# Designing a nanobody against a Streptomyces DUF2283 protein

The target, a DUF2283 domain-containing protein from Streptomyces (possibly one domain of it): MPQYVVTYDTGESQRIDAARVDYGPEDCVFTFYGEDGKGVAWVSISETRSVVLASALNSARATQVIR

The starting nanobody: QVQLQESGGGLVQAGGSLRLSCAASGGTISNYAMAWFRQAPGKAREFAAGIPGRGGTTDYEDSVKGRFTISRDNAKNTMYLQMNSLKPEDTAVYYCAALRLGKMITLRSEDDYSYWGKGTQVTVSS

Predicted structure:
């Protein structure tokens, strides 16, 4: 299962295991979904600096930010 | 800091309905993830329903899905829980809870929430 690194405006980071993430501007949250398609975590857009695949952090392909 | 006060609890016959309210003061609820938890006699407090963001996204515990509807009215600074088709097993103290939006929320863990109401008793008789 993919892992995402969320970096907050505070500079703090955490990792979230999820199959995918959706950008929800009308709800002001990123929604992280598990393999079964159910929401497993929510992160506020307004307090988040970046959401990046963990595999991209140590490679030349650090361009895979939220689709 | 935000202060939460539940109301609307009471005694109702099985199959009936109640609407709970959670009025907030000292803060604007649109800046918080909000949830309802419930604690049946002799049991741990458990998640019932939640709103993780500013909009209409909601999450429900399976046993209440389709019967309970969580909502909020930002103008009245109040969250609601509409409870329909009530069953005796819904008997519990219902608590509203809030966490300022910012870091990740899973909604369902009571340990994540910073602010709690005092609770309102719901009793469903058979």
């Amino acid at each position: 299962m993919p892992q995402y690194v969320v970096t907050y405006d505070t500079g703090e980071s955490q990792r979230i295991d999820a199959a995918r993430v959706d950008y929800g501007p009308e709800d002001c949250v990123f929604t992280f979904y598990g393999e079964d398609g159910k929401g497993v975590a929510w992160v506020s857009i307004s307090e988040t600096r970046s959401v990046v695949l963990a595999s991209a952090l140590n490679s030349a392909r650090a361009t895979q930010v939220i689709r | 800091q935000v202060q939460l006060q539940e109301s609307g609890g009471g005694l109702v016959q099985a199959g009936g309905s109640l609407r709970l309210s959670c009025a907030a003061s000292g803060g604007t609820i649109s800046n918080y993830a909000m949830a309802w938890f419930r604690q049946a006699p002799g049991k741990a407090r458990e998640f019932a329903a939640g709103i993780p963001g500013r909009g209409g996204t909601t999450d429900y515990e399976d046993s209440v899905k389709g019967r309970f509807t969580i909502s909020r009215d930002n103008a009245k600074n109040t969250m609601y829980l509409q409870m329909n088709s009530l069953k005796p097993e819904d008997t519990a103290v219902y608590y509203c809870a809030a966490l300022r939006l910012g870091k990740m929320i899973t909604l369902r863990s009571e340990d994540d929430y910073s602010y709690w109401g005092k609770g309102t008793q719901v009793t469903v008789s058979s």

The site centered on the target strand running from V40 to S44. In the starting model, the nanobody's I105, in CDR3, paired with the backbone of target W42, while its P52, D59 and L107 gathered around the tryptophan side chain. Nanobody M104 lay against target I16, A41 and V43, and K103 reached target Y8 and E12. CDR2 met the target at D27 and C28.

Numbering is sequential along each chain and follows no antibody scheme. Replacements were always in the nanobody, and each candidate was made from and compared with the working design, the best one up to that point. All structures and outcomes here were predicted computationally, and none has been tested at the bench.

## G55->L/T106->R/L107->F

This candidate was strongly disfavored by the calculation. G55 in CDR2 had only grazed target E26 and D27, and T106 in CDR3 had grazed V40 and W42, whereas L107 had rested against W42. With all three enlarged, the model found no reliable way to dock the nanobody, so this result alone could not assign blame.

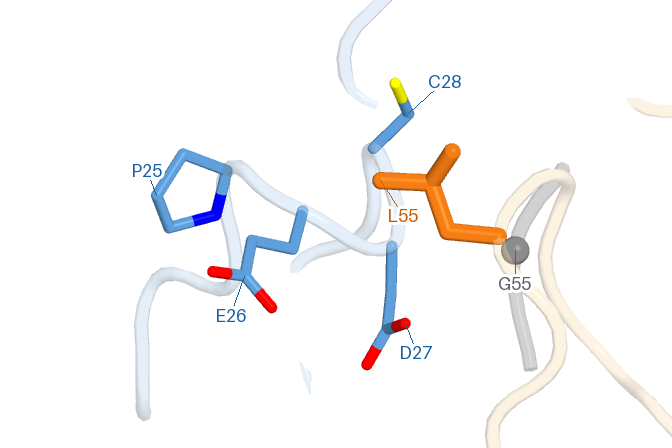
G55->L near target E26, D27 and C28, with the old side chain gray, the new one orange and the target's residues blue. These views use one predicted model apiece and draw its polar contacts as dashes; a bond that most other predictions lack is treated as absent in the text.

## L107->F

On its own, this replacement greatly reduced predicted binding and again left the placement uncertain. Phenylalanine can pack well against tryptophan, but it is larger and stiffer than leucine, and the starting arrangement around target W42 may have had no room for it. This change could have accounted for the previous result by itself.

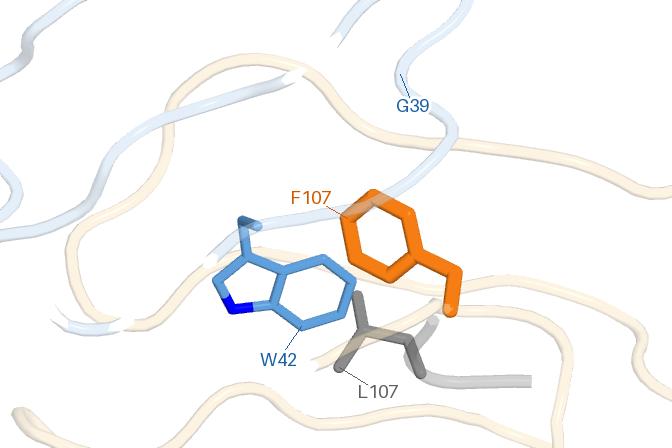
L107->F beside target G39 and W42.

## L101->F

The predicted effect was negative. L101 sat at the margin of the CDR3 interface, just brushing target S44 and E47. No dependable complex emerged with phenylalanine. The ring may have crowded this polar edge or disturbed the loop, but the slight original contacts did not explain the loss.

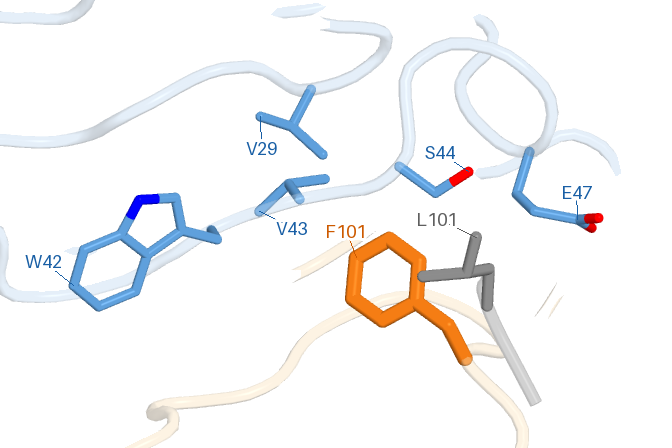
L101->F near target V43, S44 and E47.

## R54->S/D59->V/I105->V

This combination was predicted to bind worse, with no well-defined pose. R54 had made a backbone hydrogen bond to target D27 and lain against C28, D59 had touched W42, and I105 had paired with the W42 backbone. Serine and valine can still make backbone bonds, so altered packing or loop shape seemed a likelier cause, though no single replacement could be picked out.

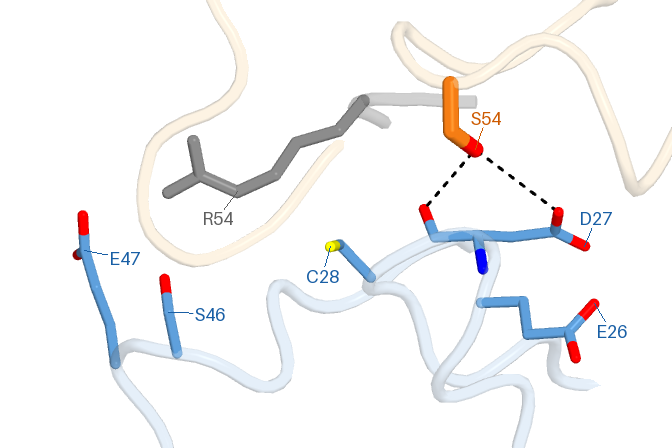
R54->S near target D27, C28 and E47.

## G55->L/T57->I/T106->R

Predicted binding was improved, and this candidate became the working design. L55 now packed against target D27, which the glycine had scarcely reached. I57 gave up threonine's hydrogen bond to D27 but stayed against that residue and extended to V29. R106 made only glancing contact with target V40 and A41.

The whole nanobody shifted. R54 and G56 lost their hydrogen bonds to target D27, and R54 left C28. In exchange, framework E61 formed a salt bridge with target K38 and K103 paired with the backbone of S44, although R108 came close to the like charge of K38. Trading polar CDR2 contacts for nonpolar packing plausibly helped, but the credit belonged to the three replacements together.

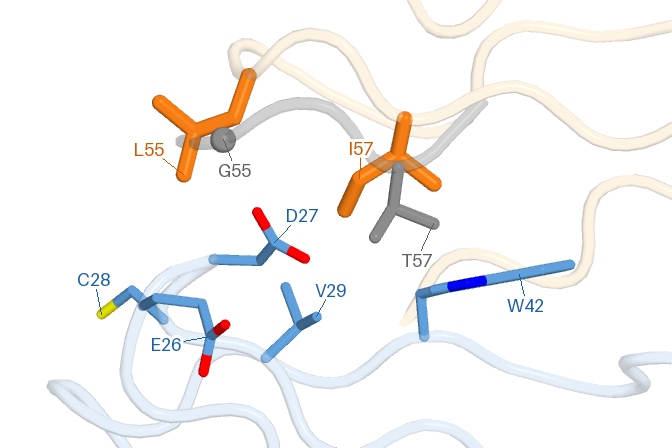
T57->I and G55->L beside target D27, V29 and W42.

## L107->R

Predicted affinity was much lower. The leucine had covered part of target W42, and with arginine the model could not settle on a binding mode. I would suspect both the loss of a compact hydrophobic contact and the extra positive charge near target K38, which already had the nanobody's R108 as a neighbor.

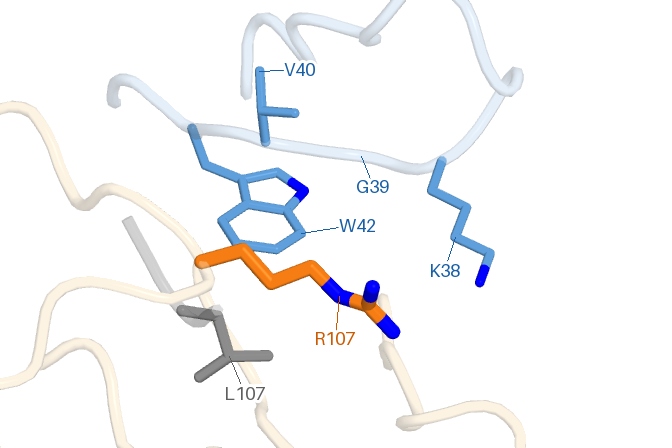
L107->R near target K38 and W42.

## M104->Y

The calculation disfavored tyrosine heavily and gave no trustworthy complex. In the working design, M104 nestled among target Q14, I16, A41 and V43, a largely nonpolar patch formed by strand residues. Methionine can bend to follow such a surface, while a rigid phenol ring probably could not.

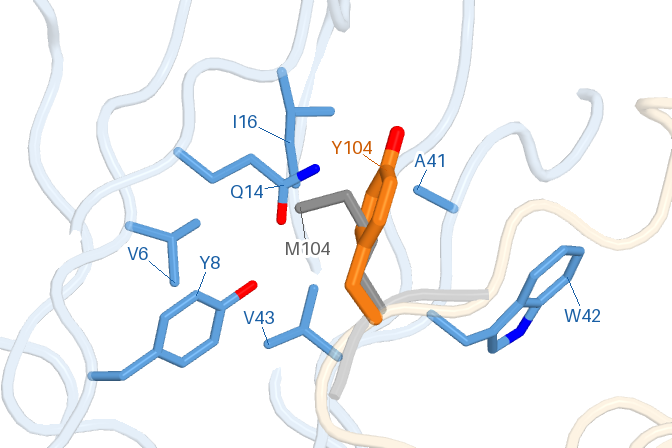
M104->Y among target Q14, I16, A41 and V43.

## M104->P

Proline also had a large negative predicted effect, and the docking became unreliable. It is too short to reach across target I16, A41 and V43 as methionine did. It also restricts the backbone, which may have distorted CDR3 right beside the pairing between I105 and target W42.

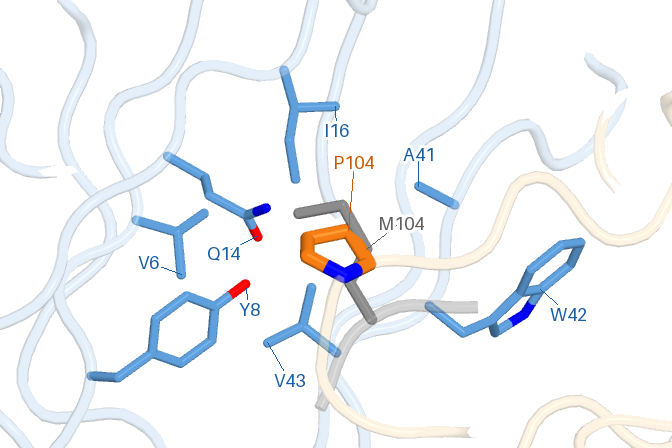
M104->P among target I16, A41 and V43.

## K103->W

This candidate was predicted to bind worse. The lysine had lain along target Y8, formed a salt bridge with E12 and paired with the S44 backbone. Tryptophan kept the Y8 contact and the backbone bond and added packing against T10 and E47, but the salt bridge was gone. Among these acidic residues, extra surface was apparently a poor substitute for positive charge.

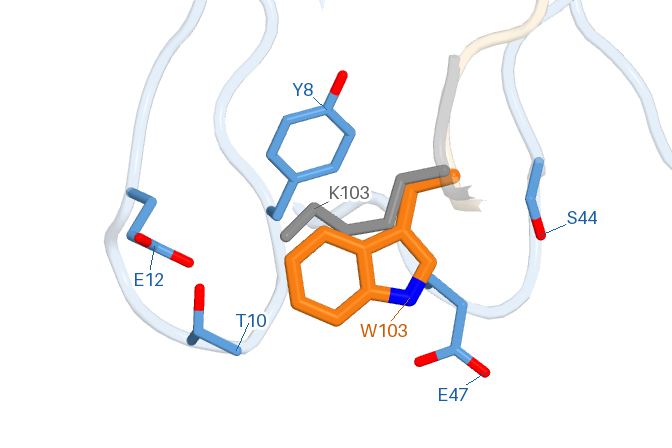
K103->W near target Y8, T10, E12 and E47.

## L55->F/M104->F/R106->H

Predicted binding was sharply reduced, and the nanobody had no convincing position on the target. Rings had replaced L55 against target D27, M104 in its nonpolar patch, and R106 at the edge of V40 and A41. The earlier tyrosine result made F104 a natural suspect, but its effect was not isolated.

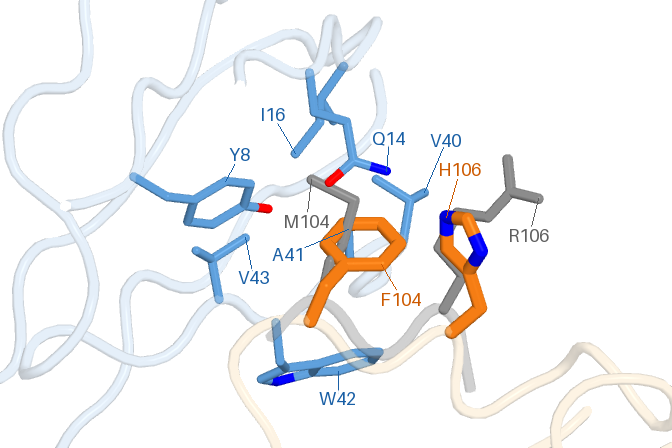
M104->F and R106->H near target I16, V40, A41 and V43.

## I57->S

Serine was disfavored by the calculation. Isoleucine had packed against target D27 and V29, whereas the smaller side chain lost V29 and hardly reached D27. L55 moved from target D27 to S44, and K103 picked up contact with E47. These adjustments evidently did not make up for the missing hydrophobic bulk at position 57.

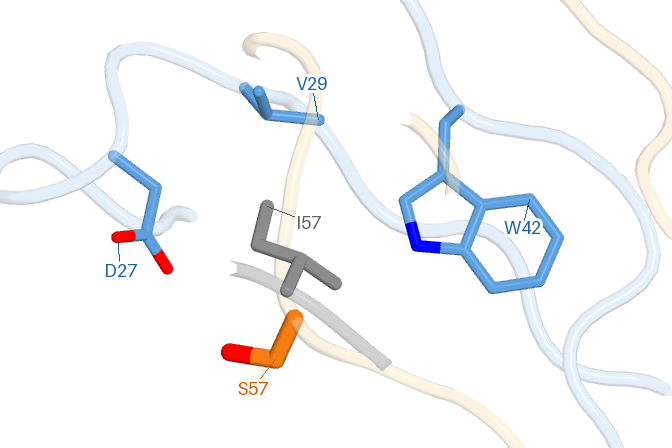
I57->S beside target D27, V29 and W42.

## K103->T

With threonine, predicted affinity fell a long way. The contact with target Y8 and the backbone bond to S44 survived, and a hydrogen bond to E47 appeared, but the salt bridge to E12 was lost. As with tryptophan, the result suggested a need for positive charge here, although the contacts did not fully explain why this loss was larger.

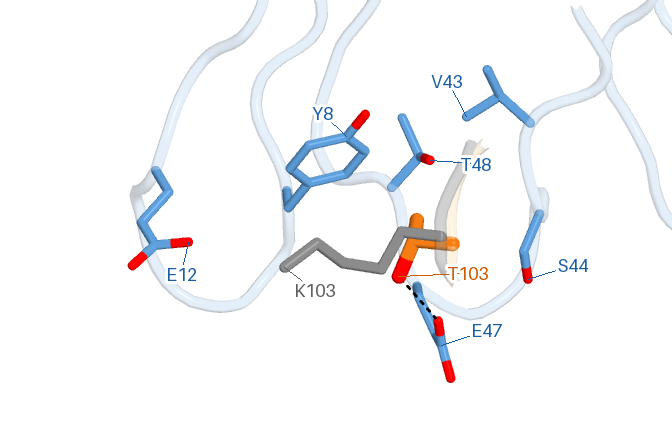
K103->T near target Y8, E12, S44 and E47.

## I57->Y

The predicted effect was strongly negative. Tyrosine lay against target W42 in place of D27 and V29, and nanobody D62 gained a salt bridge with target K38. New contacts thus did not guarantee a better design. Serine and tyrosine had both given up V29, suggesting that a medium-sized aliphatic side chain suited this spot.

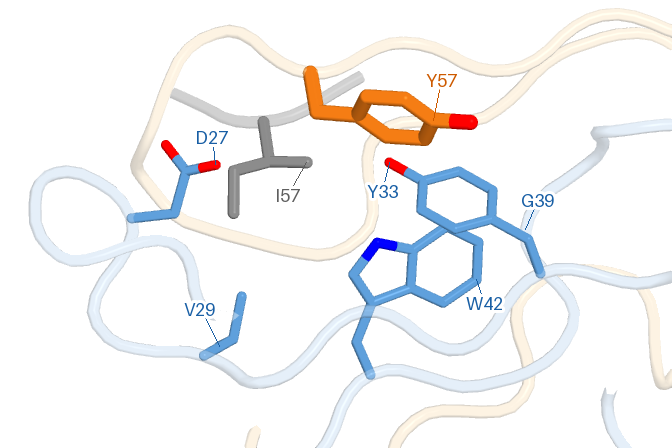
I57->Y near target D27, V29 and W42.

## P52->V/K103->R/R108->Y

This candidate was predicted to bind far worse, and its pose could not be assigned with confidence. P52 had touched target W42, K103 had engaged Y8, E12 and S44, and R108 had lain against K38. Removing the like charge beside K38 might have seemed helpful, but any benefit was invisible in this combination, and the cause of the loss remained open.

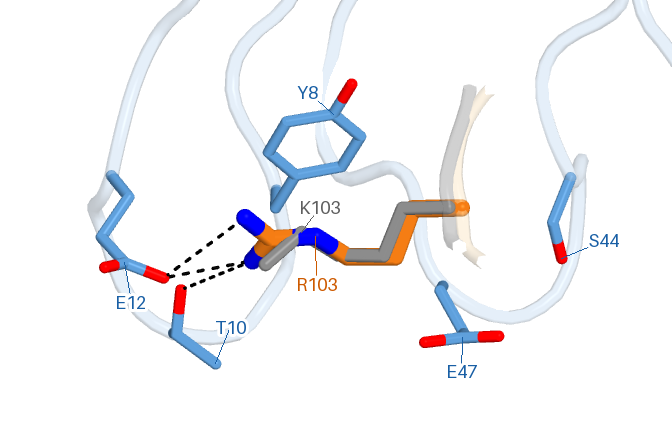
K103->R near target Y8, E12 and S44.

## P52->S

Predicted affinity was higher, and S52 was carried into the working design. Proline had packed against target W42, yet serine made no persistent target contact at all. The gains came elsewhere in CDR2, where L55 left target D27 for V29 and W42, and R54 formed a salt bridge with E47. In CDR3, K103 lost its backbone bond to target S44, and its salt bridge was now with D9.

Removing the proline probably let CDR2 rearrange so that the leucine found a more hydrophobic partner.

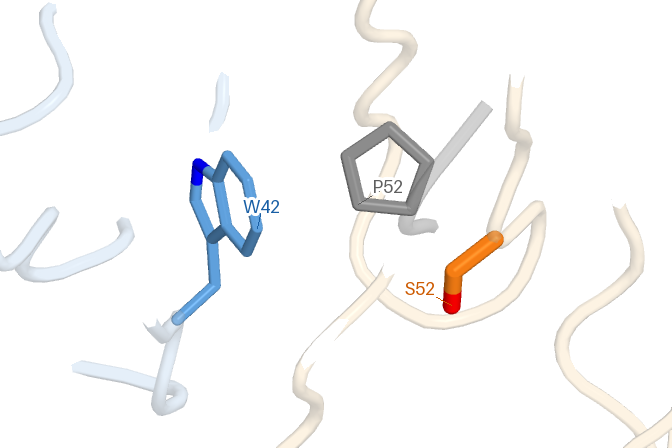
P52->S beside target W42.

## S52->E/K103->R/L107->F

The calculation went strongly against this combination. E52, like serine, had no lasting contact with the target. R103 stayed on target Y8, hydrogen-bonded to T10 and bridged to E12 in place of D9, while F107 packed against W42 as leucine had. The conspicuous loss was at L55, which came away from target V29, W42 and S44. A larger, charged residue at 52 may have upset CDR2, though it was not tested alone.

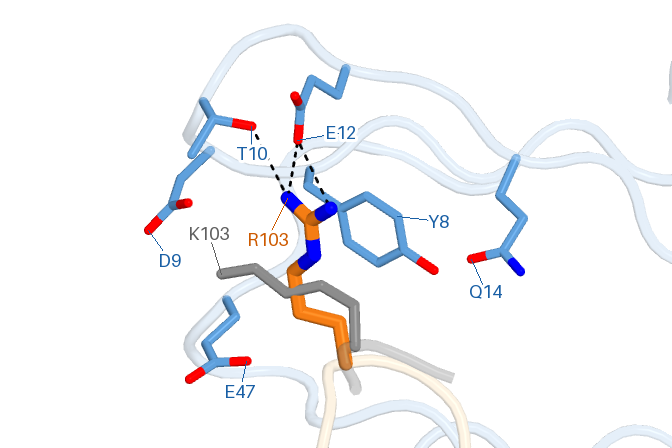
K103->R near target Y8, D9, T10 and E12.

## K103->R

Predicted binding was essentially unchanged, so the working design kept its lysine. Arginine reproduced both the packing on target Y8 and the salt bridge with D9. Either long, basic side chain seemed to serve, which made R103 alone an unlikely explanation for the previous loss.

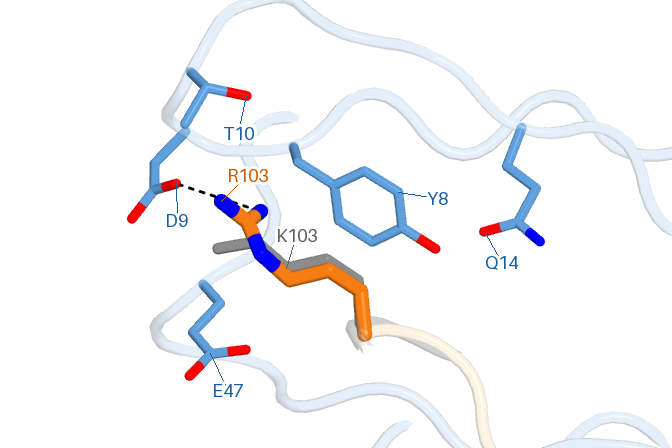
K103->R near target Y8 and D9.

## L101->N/K103->R/L107->F

This candidate was favored by the calculation and became the working design. Neither leucine nor asparagine at 101 held a steady target contact, R103 retained target Y8 and D9, and F107 still packed against W42. The contacts therefore did not explain the gain.

Since R103 alone had been neutral, the benefit presumably involved N101, F107 or an interplay among the replacements. Phenylalanine at 107 had been very costly in the starting design, so its effect appeared to depend on its surroundings.

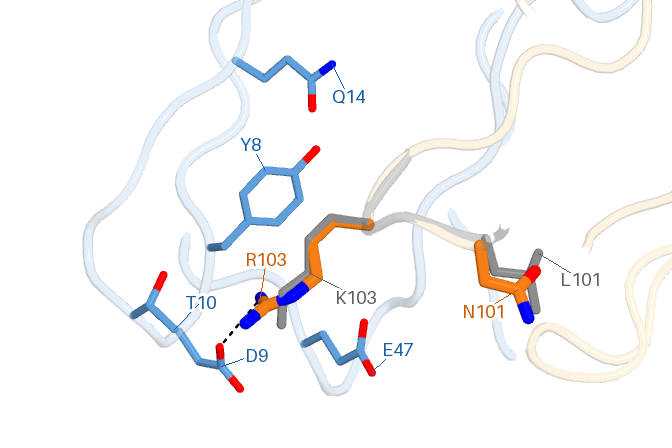
K103->R and L101->N near target Y8, D9 and E47.

## The final design

That last candidate was the best overall. It carried P52->S/G55->L/T57->I/L101->N/K103->R/T106->R/L107->F, had a confidently modelled interface, and was predicted to bind far better than the start.

Its sequence: QVQLQESGGGLVQAGGSLRLSCAASGGTISNYAMAWFRQAPGKAREFAAGISGRLGITDYEDSVKGRFTISRDNAKNTMYLQMNSLKPEDTAVYYCAALRNGRMIRFRSEDDYSYWGKGTQVTVSS

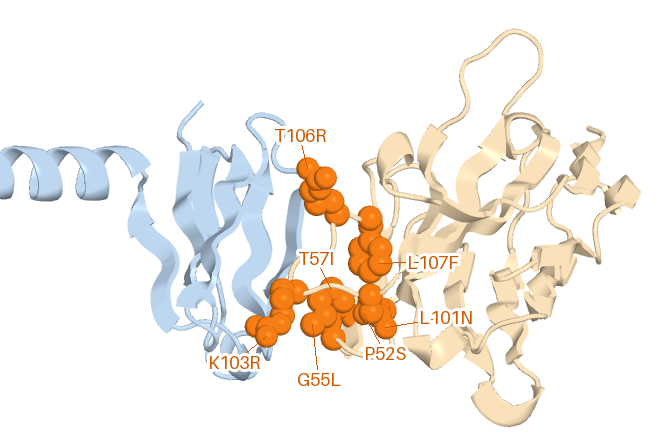
The whole final complex, with the target pale blue, the nanobody pale orange and the side chains that differ from the start as orange spheres.

## What this target wants

The predictions favored a hydrophobic core around target W42 and V29, covered by aliphatic L55 and I57 from CDR2, with D59 and F107 also against the tryptophan. A small serine at 52 appeared to permit that arrangement. In CDR3, I105 supplied the backbone pairing with W42, and a flexible methionine at 104 fitted the patch formed by target V6, Q14, I16, A41 and V43.

Around this core, the calculation favored lysine or arginine at 103, lying on target Y8 and reaching a nearby acidic residue. The final model also paired nanobody R54 with target E47 and E61 with K38, though neither salt bridge was tested in isolation.

The predictions argued against tyrosine or proline at 104, tryptophan or threonine at 103, serine or tyrosine at 57, phenylalanine at 101 and arginine at 107. Phenylalanine at 107 was favored only as part of the final combination, and should be reassessed whenever the surrounding loops change.